Biochemist: The target is a bacterial SCP domain-containing protein, with this sequence: MSDAPTDLFSAINAERTARGLPALAWDADVASVAQERSDDMAALGYFSHTSPTGETAFSLMDARGIPYGWAGENLARNNYPADQQVAVAIQDLMASAPHCDNLLSANYTYLGVGVAQDGAGMVYYTMIFIGPP

The binder is an antibody Fv, its heavy chain (HC) and light chain (LC) each numbered sequentially, starting from: VH: QVQLVQSGSEVKKPGASVKVSCKASGYNFLNSLISWVRQAPGQGLEWMGWILVAYGKTKYGNNLQGRVTVTTDTSTATAYMEVRSLTSDDTAVYYCAREDVREPTGGPDVWGQGTLVTVSS VL: DVVMTQSPLSLPVTLGQPASISCRSSQSLQDSYGEQFLNWFQQRPGQSPRRLIYKGSNRASGVPDRFSGSGSGTTFTLKISRVEAEDVGIYYCMQNKKTPYTFGQGTKVEIK

Predicted structure:
């Protein structure tokens, strides 16, 4: 029953708990936004926090009435073999200070993950972190 | 050589409709956000709407939403814009313009040559 | 709708001299990532618009380096460091943050 969103969610929490941070709880509404972001990037072929029509994780959450006081988005993509994709994504995020700072922020309490693959085999991961208002 | 080529000028009577074509070449048409922009004689630019080709998703300007329809034919790499119920106030040059969705939010970077539509009784 | 206001609307300039065009929006054009949804276009007489600047300050490919864009939020400026004869035309700012996309009224640049 394991899939890439669940695997990445678990891997993120493993990095957090190894460093004494609380694990993040899964949020299904945030995950639906993350999935929409990944689907959009895979379908349109861009890799950016802002879509071609100006939408972001924040504007999508706002439009859906998802409450937050803190929010962040991490993006990753790769085309590695399926058994390596999540490990490579985590390695790349931890090597980047802005992404690492999001992943390890004490301000967040919830996480949603979305994953999509394009027709060329590139996999797009969206991680959306939120903390309370 | 990314290029947008529009259909020729048209003269219409009030109450008629006009459909302008915009044929794309030199790139993958599915990577397009196509805007339509018009310019009345001696006036500025007015955005009419866009179509996100890969999804067929559209947005329109507030003043024209009821009379304007944009469509595409991906098999011919062609965008279309139709204005119904024409009045003399619709006399303008109509432009199509493309934004490459792979480099988002940069605005229209390639413009068609324009199509003059004249509405006269 | 986001209202875009340009000034001046008419700008006679001397060849080789600088020119500056201002654009003000009724709402912030900055997103949560700091991106500026403001573009500048040049329309030479009888021609289609041509993109000069996108995202506030990025010069489009093939545009000479005498053109520059600056500003953030609600106030933006297009500068031409040394006006050349080919720069005659009408210049428009446009916002693409919020539909409907809107243009400024245009600034006519001409050689005096």
């Amino acid at each position: 029953m394991s899939d890439a969103p669940t695997d990445l969610f678990s891997a993120i929490n493993a990095e957090r708990t190894a460093r004494g941070l609380p694990a993040l709880a899964w949020d299904a509404d945030v995950a639906s936004v993350a999935q929409e972001r990944s689907d959009d990037m895979a379908a349109l072929g861009y890799f950016s926090h802002t879509s071609p029509t100006g939408e972001t994780a924040f504007s999508l959450m706002d439009a859906r009435g998802i409450p937050y006081g803190w929010a962040g988005e991490n993006l990753a993509r790769n085309n590695y073999p399926a058994d390596q994709q999540v490990a490579v994504a985590i390695q790349d995020l931890m090597a980047s200070a802005p992404h690492c700072d999001n992943l390890l922020s004490a301000n967040y309490t919830y996480l949603g993950v979305g994953v999509a693959q394009d027709g060329a085999g590139m996999v797009y991961y969206t991680m959306i972190f939120i903390g309370p208002p | 050589q990314v290029q947008l080529v529009q259909s020729g000028s048209e003269v219409k009577k009030p109450g008629a409709s006009v459909k302008v074509s915009c044929k794309a070449s030199g790139y993958n048409f599915l990577n397009s956000l196509i805007s339509w922009v018009r310019q009345a004689p001696g006036q500025g630019l007015e955005w009419m709407g866009w179509i996100l080709v890969a999804y067929g998703k559209t947005k329109y300007g507030n003043n024209l939403q009821g009379r304007v329809t944009v469509t595409t034919d991906t098999s011919t790499a062609t965008a279309y814009m139709e204005v119904r119920s024409l009045t003399s106030d619709d006399t303008a040059v109509y432009y199509c313009a493309r934004e490459d969705v792979r480099e988002p939010t940069g605005g229209p970077d390639v413009w068609g040559q324009g199509t003059l539509v004249t509405v006269s009784s | 709708d986001v209202v875009m206001t340009q000034s001046p609307l008419s700008l006679p300039v001397t060849l080789g001299q600088p020119a500056s065009i201002s654009c003000r929006s009724s709402q912030s054009l900055q997103d949560s990532y700091g991106e500026q949804f403001l573009n500048w276009f040049q329309q030479r007489p009888g021609q289609s618009p041509r993109r000069l600047i996108y995202k506030g300050s990025n010069r489009a490919s093939g545009v000479p380096d005498r053109f520059s864009g600056s500003g953030s939020g609600t106030t933006f400026t297009l500068k031409i460091s040394r006006v050349e004869a080919e720069d005659v035309g009408i210049y428009y700012c446009m916002q693409n943050k919020k539909t409907p996309y809107t243009f400024g009224q245009g600034t006519k640049v001409e050689i005096k």

Where is the site?

Structural biologist: It centres on the target's loop from Gly45 to Thr56, with neighbouring helix and strand residues. All structures here, and all verdicts on binding, are computed rather than measured. The reference is the best design so far.

Biochemist: What do HC Tyr55Trp and Lys57Asn do?

Structural biologist: Tyr55 hydrogen-bonds to target Asp40 and packs against Ala43 and Leu44, while Lys57 grazes target Glu55. Predicted binding is weaker. Asn57 has no steady contact, and Trp55 meets a different patch, including target Glu15 and Gln91, which suggests the original fit is disrupted.

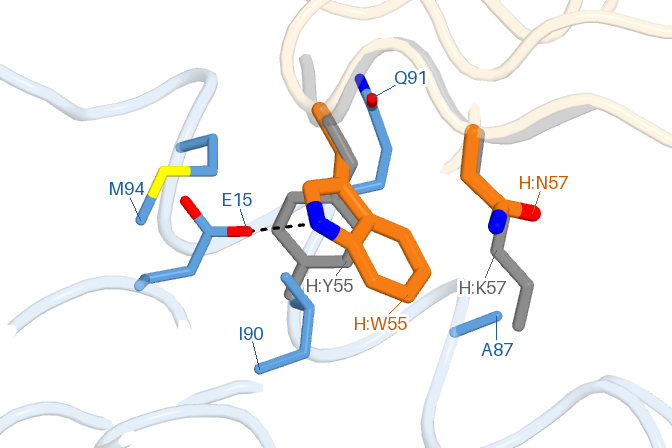
HC Tyr55Trp and Lys57Asn near target Glu15, Gln91 and Met94, with the old binder overlaid on the new pose (old side chains gray, new orange, target blue). Dashes in these pictures mark polar contacts in a single prediction; some don't hold up in repeat predictions, and the text doesn't count them.

Biochemist: And HC Trp50Phe, Tyr55Ser and Arg102Val with LC Tyr33Phe?

Structural biologist: The original residues touch target Thr53, Asp40, Gly45 and His49, respectively. The variant scores far below the reference, with no reliable pose. Trimming several contacting side chains at once may remove too much support.

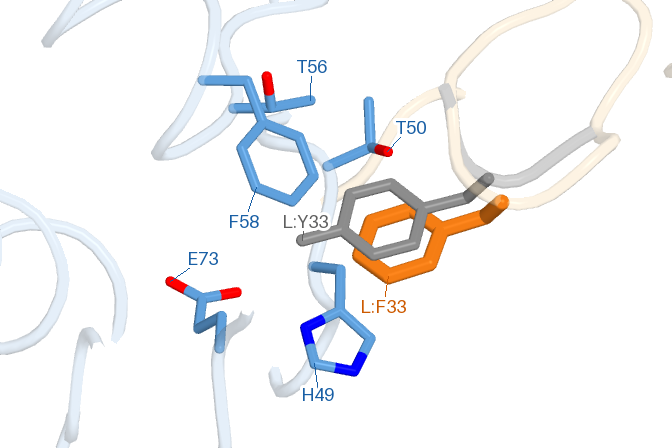
LC Tyr33Phe overlaid on the earlier pose, near target His49, Phe58 and Glu73.

Biochemist: What about LC Asp31Glu and Ser32Tyr?

Structural biologist: Asp31 hydrogen-bonds to target Thr50, and Ser32 just brushes target Phe58. Predicted binding is stronger, so this becomes the reference. The pose shifts: Glu31 rests on target Thr56, Tyr32 packs against Phe58, and LC Tyr33 gains a hydrogen bond to the target's Glu73 backbone. The added aromatic packing plausibly helps, though the substitutions aren't separated.

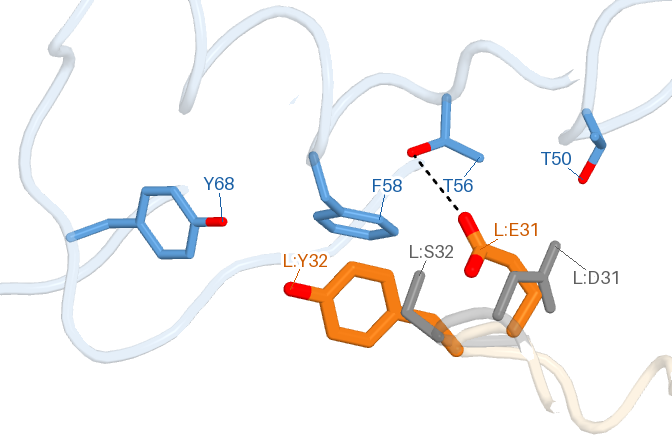
LC Asp31Glu and Ser32Tyr beside target Thr50, Thr56 and Phe58.

Biochemist: How do HC Leu52Val and Tyr55Phe fare?

Structural biologist: Leu52 lies at the interface in CDR-H2, near Tyr55 and its hydrogen bond to target Asp40. Predicted binding is much weaker, and no dependable pose emerges. Phenylalanine lacks the hydroxyl for that bond and valine has less reach, so either could matter.

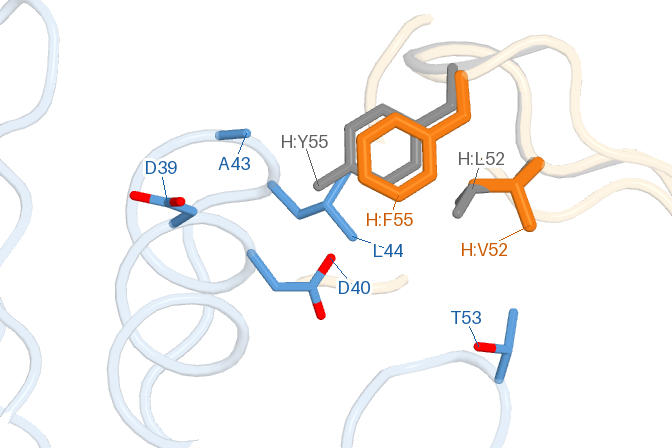
HC Leu52Val and Tyr55Phe overlaid on the earlier pose, near target Asp40, Leu44 and Thr53.

Biochemist: Next, HC Leu33Phe with Arg102Tyr?

Structural biologist: Leu33 lightly touches target Pro52 and Thr53, and Arg102 lies against target Gly45. This pair scores far below the reference. Its placement is uncertain, so contacts can't explain why, though rigid rings may fit poorly where flexible chains sat.

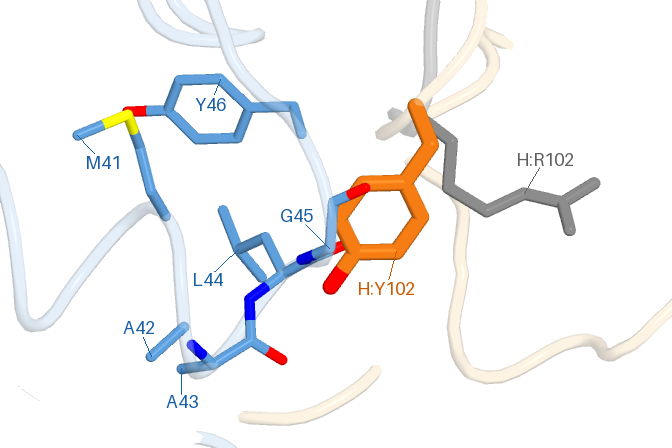
HC Arg102Tyr overlaid on the earlier pose, near target Leu44, Gly45 and Tyr46.

Biochemist: Suppose HC Tyr55Arg and Pro108Phe come with LC Tyr33His and Thr99His?

Structural biologist: Tyr55 bonds to target Asp40, and Tyr33 touches target His49, Phe58 and the Glu73 backbone. Pro108 and Thr99 have no steady contact. The variant scores above the reference and replaces it.

Arg55 forms a salt bridge with Asp40 while still packing on target Leu44. His33 keeps His49, and LC Tyr32 takes over the Glu73 backbone bond. His99 grazes target Thr53, and Phe108 makes no lasting contact. Pairing a positive charge with the aspartate is an attractive explanation, but the credit belongs to the whole set.

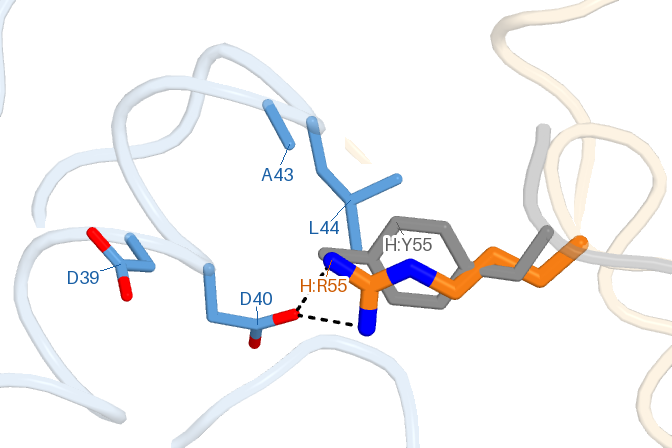
HC Tyr55Arg beside target Asp40, Ala43 and Leu44.

Biochemist: What happens with HC Leu33Phe and LC Tyr101Pro?

Structural biologist: Both original residues skim target Pro52, and Leu33 also skims Thr53. Predicted binding is far weaker, without a trustworthy pose. Phenylalanine might crowd the target's loop, or proline might distort CDR-L3.

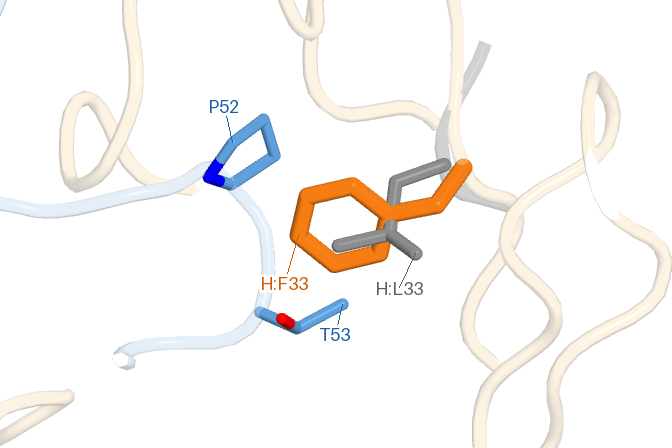
HC Leu33Phe near target Pro52 and Thr53.

Biochemist: And HC Leu33Gln, Leu52His and Val101Tyr, plus LC Glu31Thr?

Structural biologist: The HC residues gather around target Pro52 and Thr53, while Glu31 rests on target Thr56. The result falls far below the reference and has no convincing pose. Polar or bulkier groups may suit that aliphatic cluster poorly.

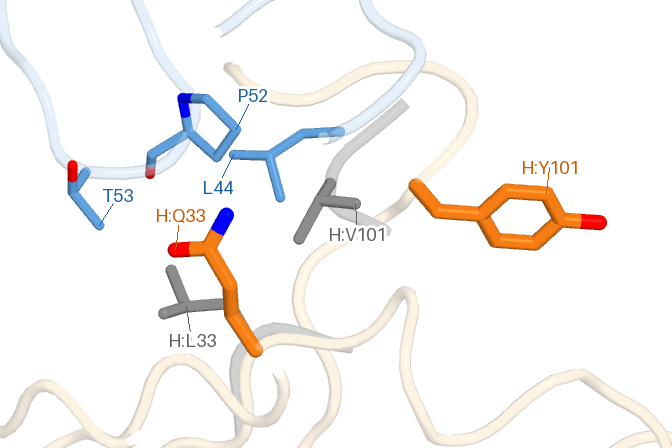
HC Val101Tyr and Leu33Gln overlaid on the earlier pose, near target Leu44, Pro52 and Thr53.

Biochemist: What of HC Leu33Trp with Arg55Tyr?

Structural biologist: Leu33 borders target Pro52 and Thr53, and Arg55 pairs with target Asp40. Predicted binding is much weaker, and the pose is unresolved. Tyrosine cannot make the salt bridge, but earlier designs dock with it, so I suspect the bulky tryptophan too.

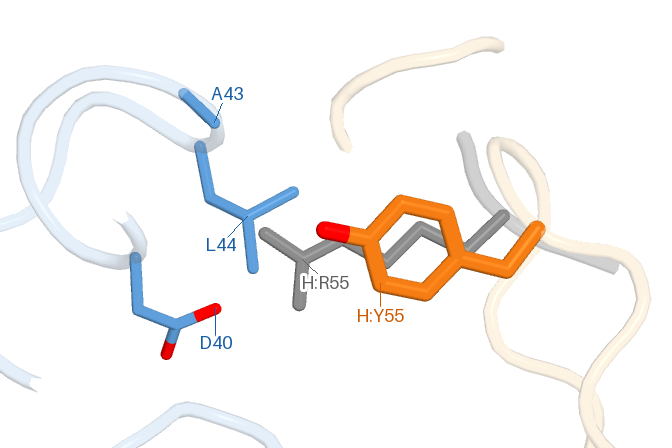
HC Arg55Tyr overlaid on the earlier pose, near target Asp40, Ala43 and Leu44.

Biochemist: How about HC Arg55Lys and LC Ala60Ser?

Structural biologist: Arg55 contacts target Asp40 and Leu44, whereas Ala60 has no steady partner. Predicted binding is essentially unchanged, and the reference stays. Lys55 keeps both the salt bridge and the packing, and Ser60 adds no contact. A long, positive side chain seems to be what counts here.

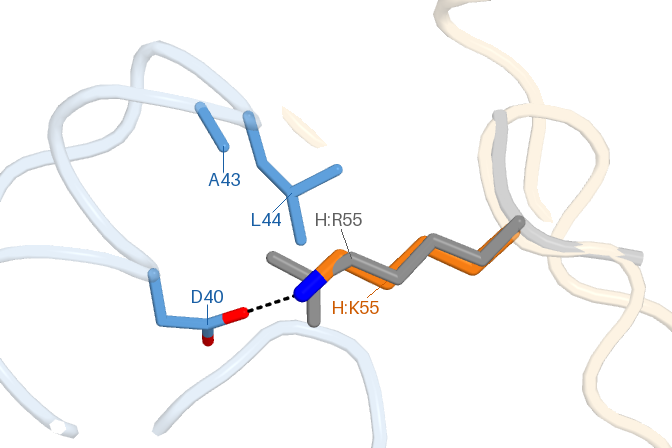
HC Arg55Lys beside target Asp40, Ala43 and Leu44.

Biochemist: What do LC Glu31Lys and His99Phe give?

Structural biologist: Glu31 packs against target Thr56, and His99 grazes target Thr53. The variant scores far below the reference. Lys31 instead hydrogen-bonds to the target's Gly54 backbone, Phe99 still only grazes Thr53, and HC Arg55 loses its packing on target Leu44. The charge reversal may unsettle the fit, but these contacts don't fully explain so large a drop.

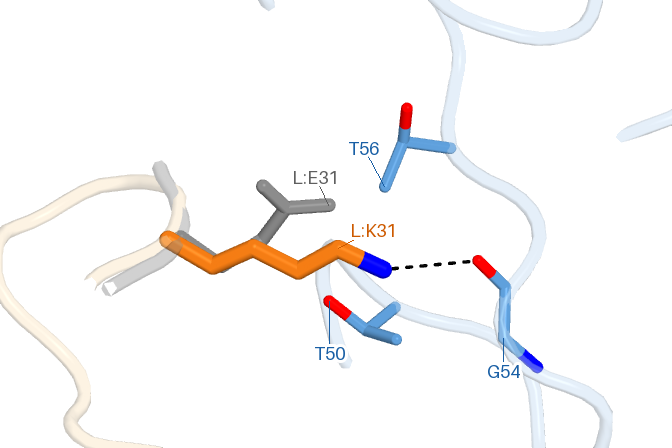
LC Glu31Lys beside target Thr50, Gly54 and Thr56.

Biochemist: And restoring the starting residues with LC Glu31Asp and Tyr32Ser?

Structural biologist: Glu31 touches target Thr56. Tyr32 packs against target His49, Phe58 and Gly72, and hydrogen-bonds to Asn102 and the Glu73 backbone. Predicted binding is weaker. Asp31 merely brushes target Thr50, and Ser32 brushes Phe58. Serine is probably too short to replace the tyrosine's network, although again both positions change together.

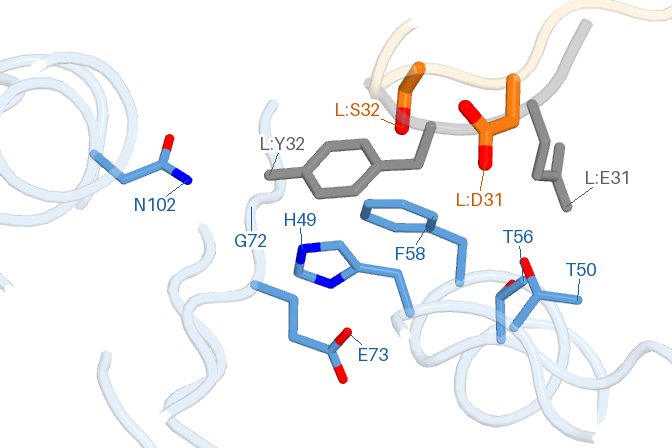
LC Glu31Asp and Tyr32Ser near target Thr50, Thr56, Phe58, Glu73 and Asn102.

Biochemist: What about HC Gly106Ser with LC Phe37Asn?

Structural biologist: Gly106 has no steady contact, and Phe37 packs against target Thr50. This variant scores above the reference and takes its place. Neither new residue touches the target consistently, so their contacts don't explain the gain. An effect on loop shape is possible.

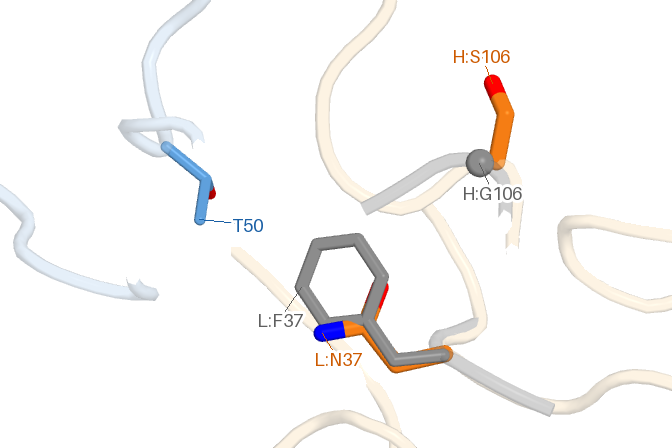
LC Phe37Asn and HC Gly106Ser, with target Thr50.

Biochemist: And HC Leu33Met with LC Tyr101Glu?

Structural biologist: Leu33 skims target Pro52 and Thr53, and Tyr101 skims Pro52. Predicted binding comes out weaker. Met33 packs against Pro52, but Glu101 has no stable contact. Replacing a ring with a charge near that nonpolar proline may cost more than methionine offers.

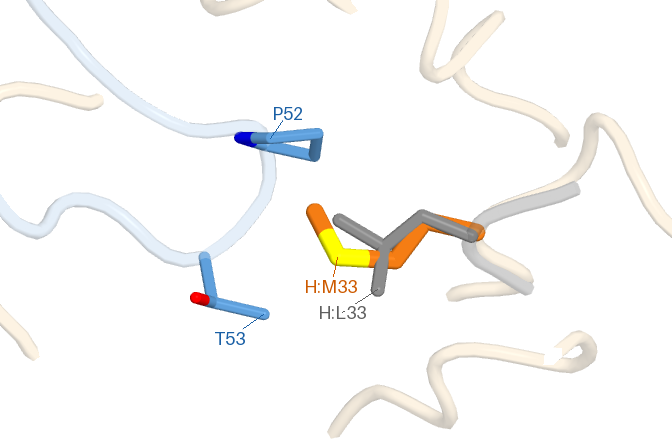
HC Leu33Met beside target Pro52 and Thr53.

Biochemist: Which design is best overall?

Structural biologist: The one carrying HC Tyr55Arg, Gly106Ser and Pro108Phe with LC Asp31Glu, Ser32Tyr, Tyr33His, Phe37Asn and Thr99His. Its predicted binding is far stronger than the starting design's, and its interface is modelled confidently. Its sequence is: VH: QVQLVQSGSEVKKPGASVKVSCKASGYNFLNSLISWVRQAPGQGLEWMGWILVARGKTKYGNNLQGRVTVTTDTSTATAYMEVRSLTSDDTAVYYCAREDVREPTSGFDVWGQGTLVTVSS VL: DVVMTQSPLSLPVTLGQPASISCRSSQSLQEYHGEQNLNWFQQRPGQSPRRLIYKGSNRASGVPDRFSGSGSGTTFTLKISRVEAEDVGIYYCMQNKKHPYTFGQGTKVEIK

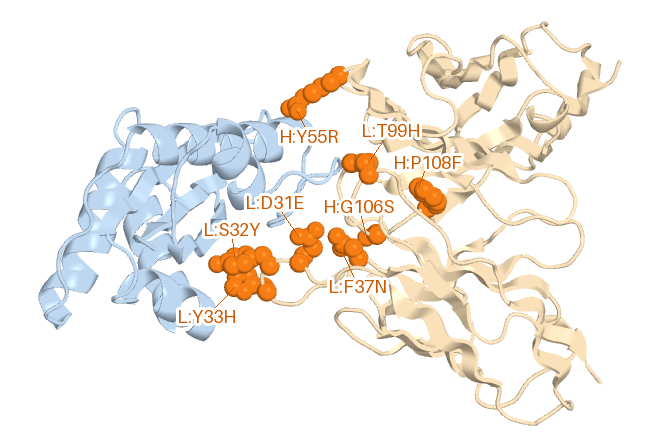
The final complex, with the target pale blue, the binder pale orange and side chains differing from the start as orange spheres.

Biochemist: So what does this target want from a binder?

Structural biologist: The predictions favor a long, positive side chain at HC 55, arginine or lysine, pairing with target Asp40 and lying against Leu44. HC Lys57 forms another salt bridge, with target Glu55. They also favor tyrosine at LC 32, alongside Glu31, where it packs against target His49 and Phe58 and hydrogen-bonds to Asn102 and the Glu73 backbone.

The central loop is covered mostly by packing: HC Trp50 and Leu52 on target Thr53, HC Val101 and Pro104 on Pro52, HC Arg102 on Gly45, HC Thr105 on Thr50, and LC His33 on His49.

The predictions argue against shrinking HC Trp50 or Leu52, placing lysine at LC 31, or replacing LC Tyr101. Leucine looks safest at HC 33, where every variant with an aromatic ring or glutamine loses a reliable pose. All these substitutions come with others, so each warning is an inference from combinations.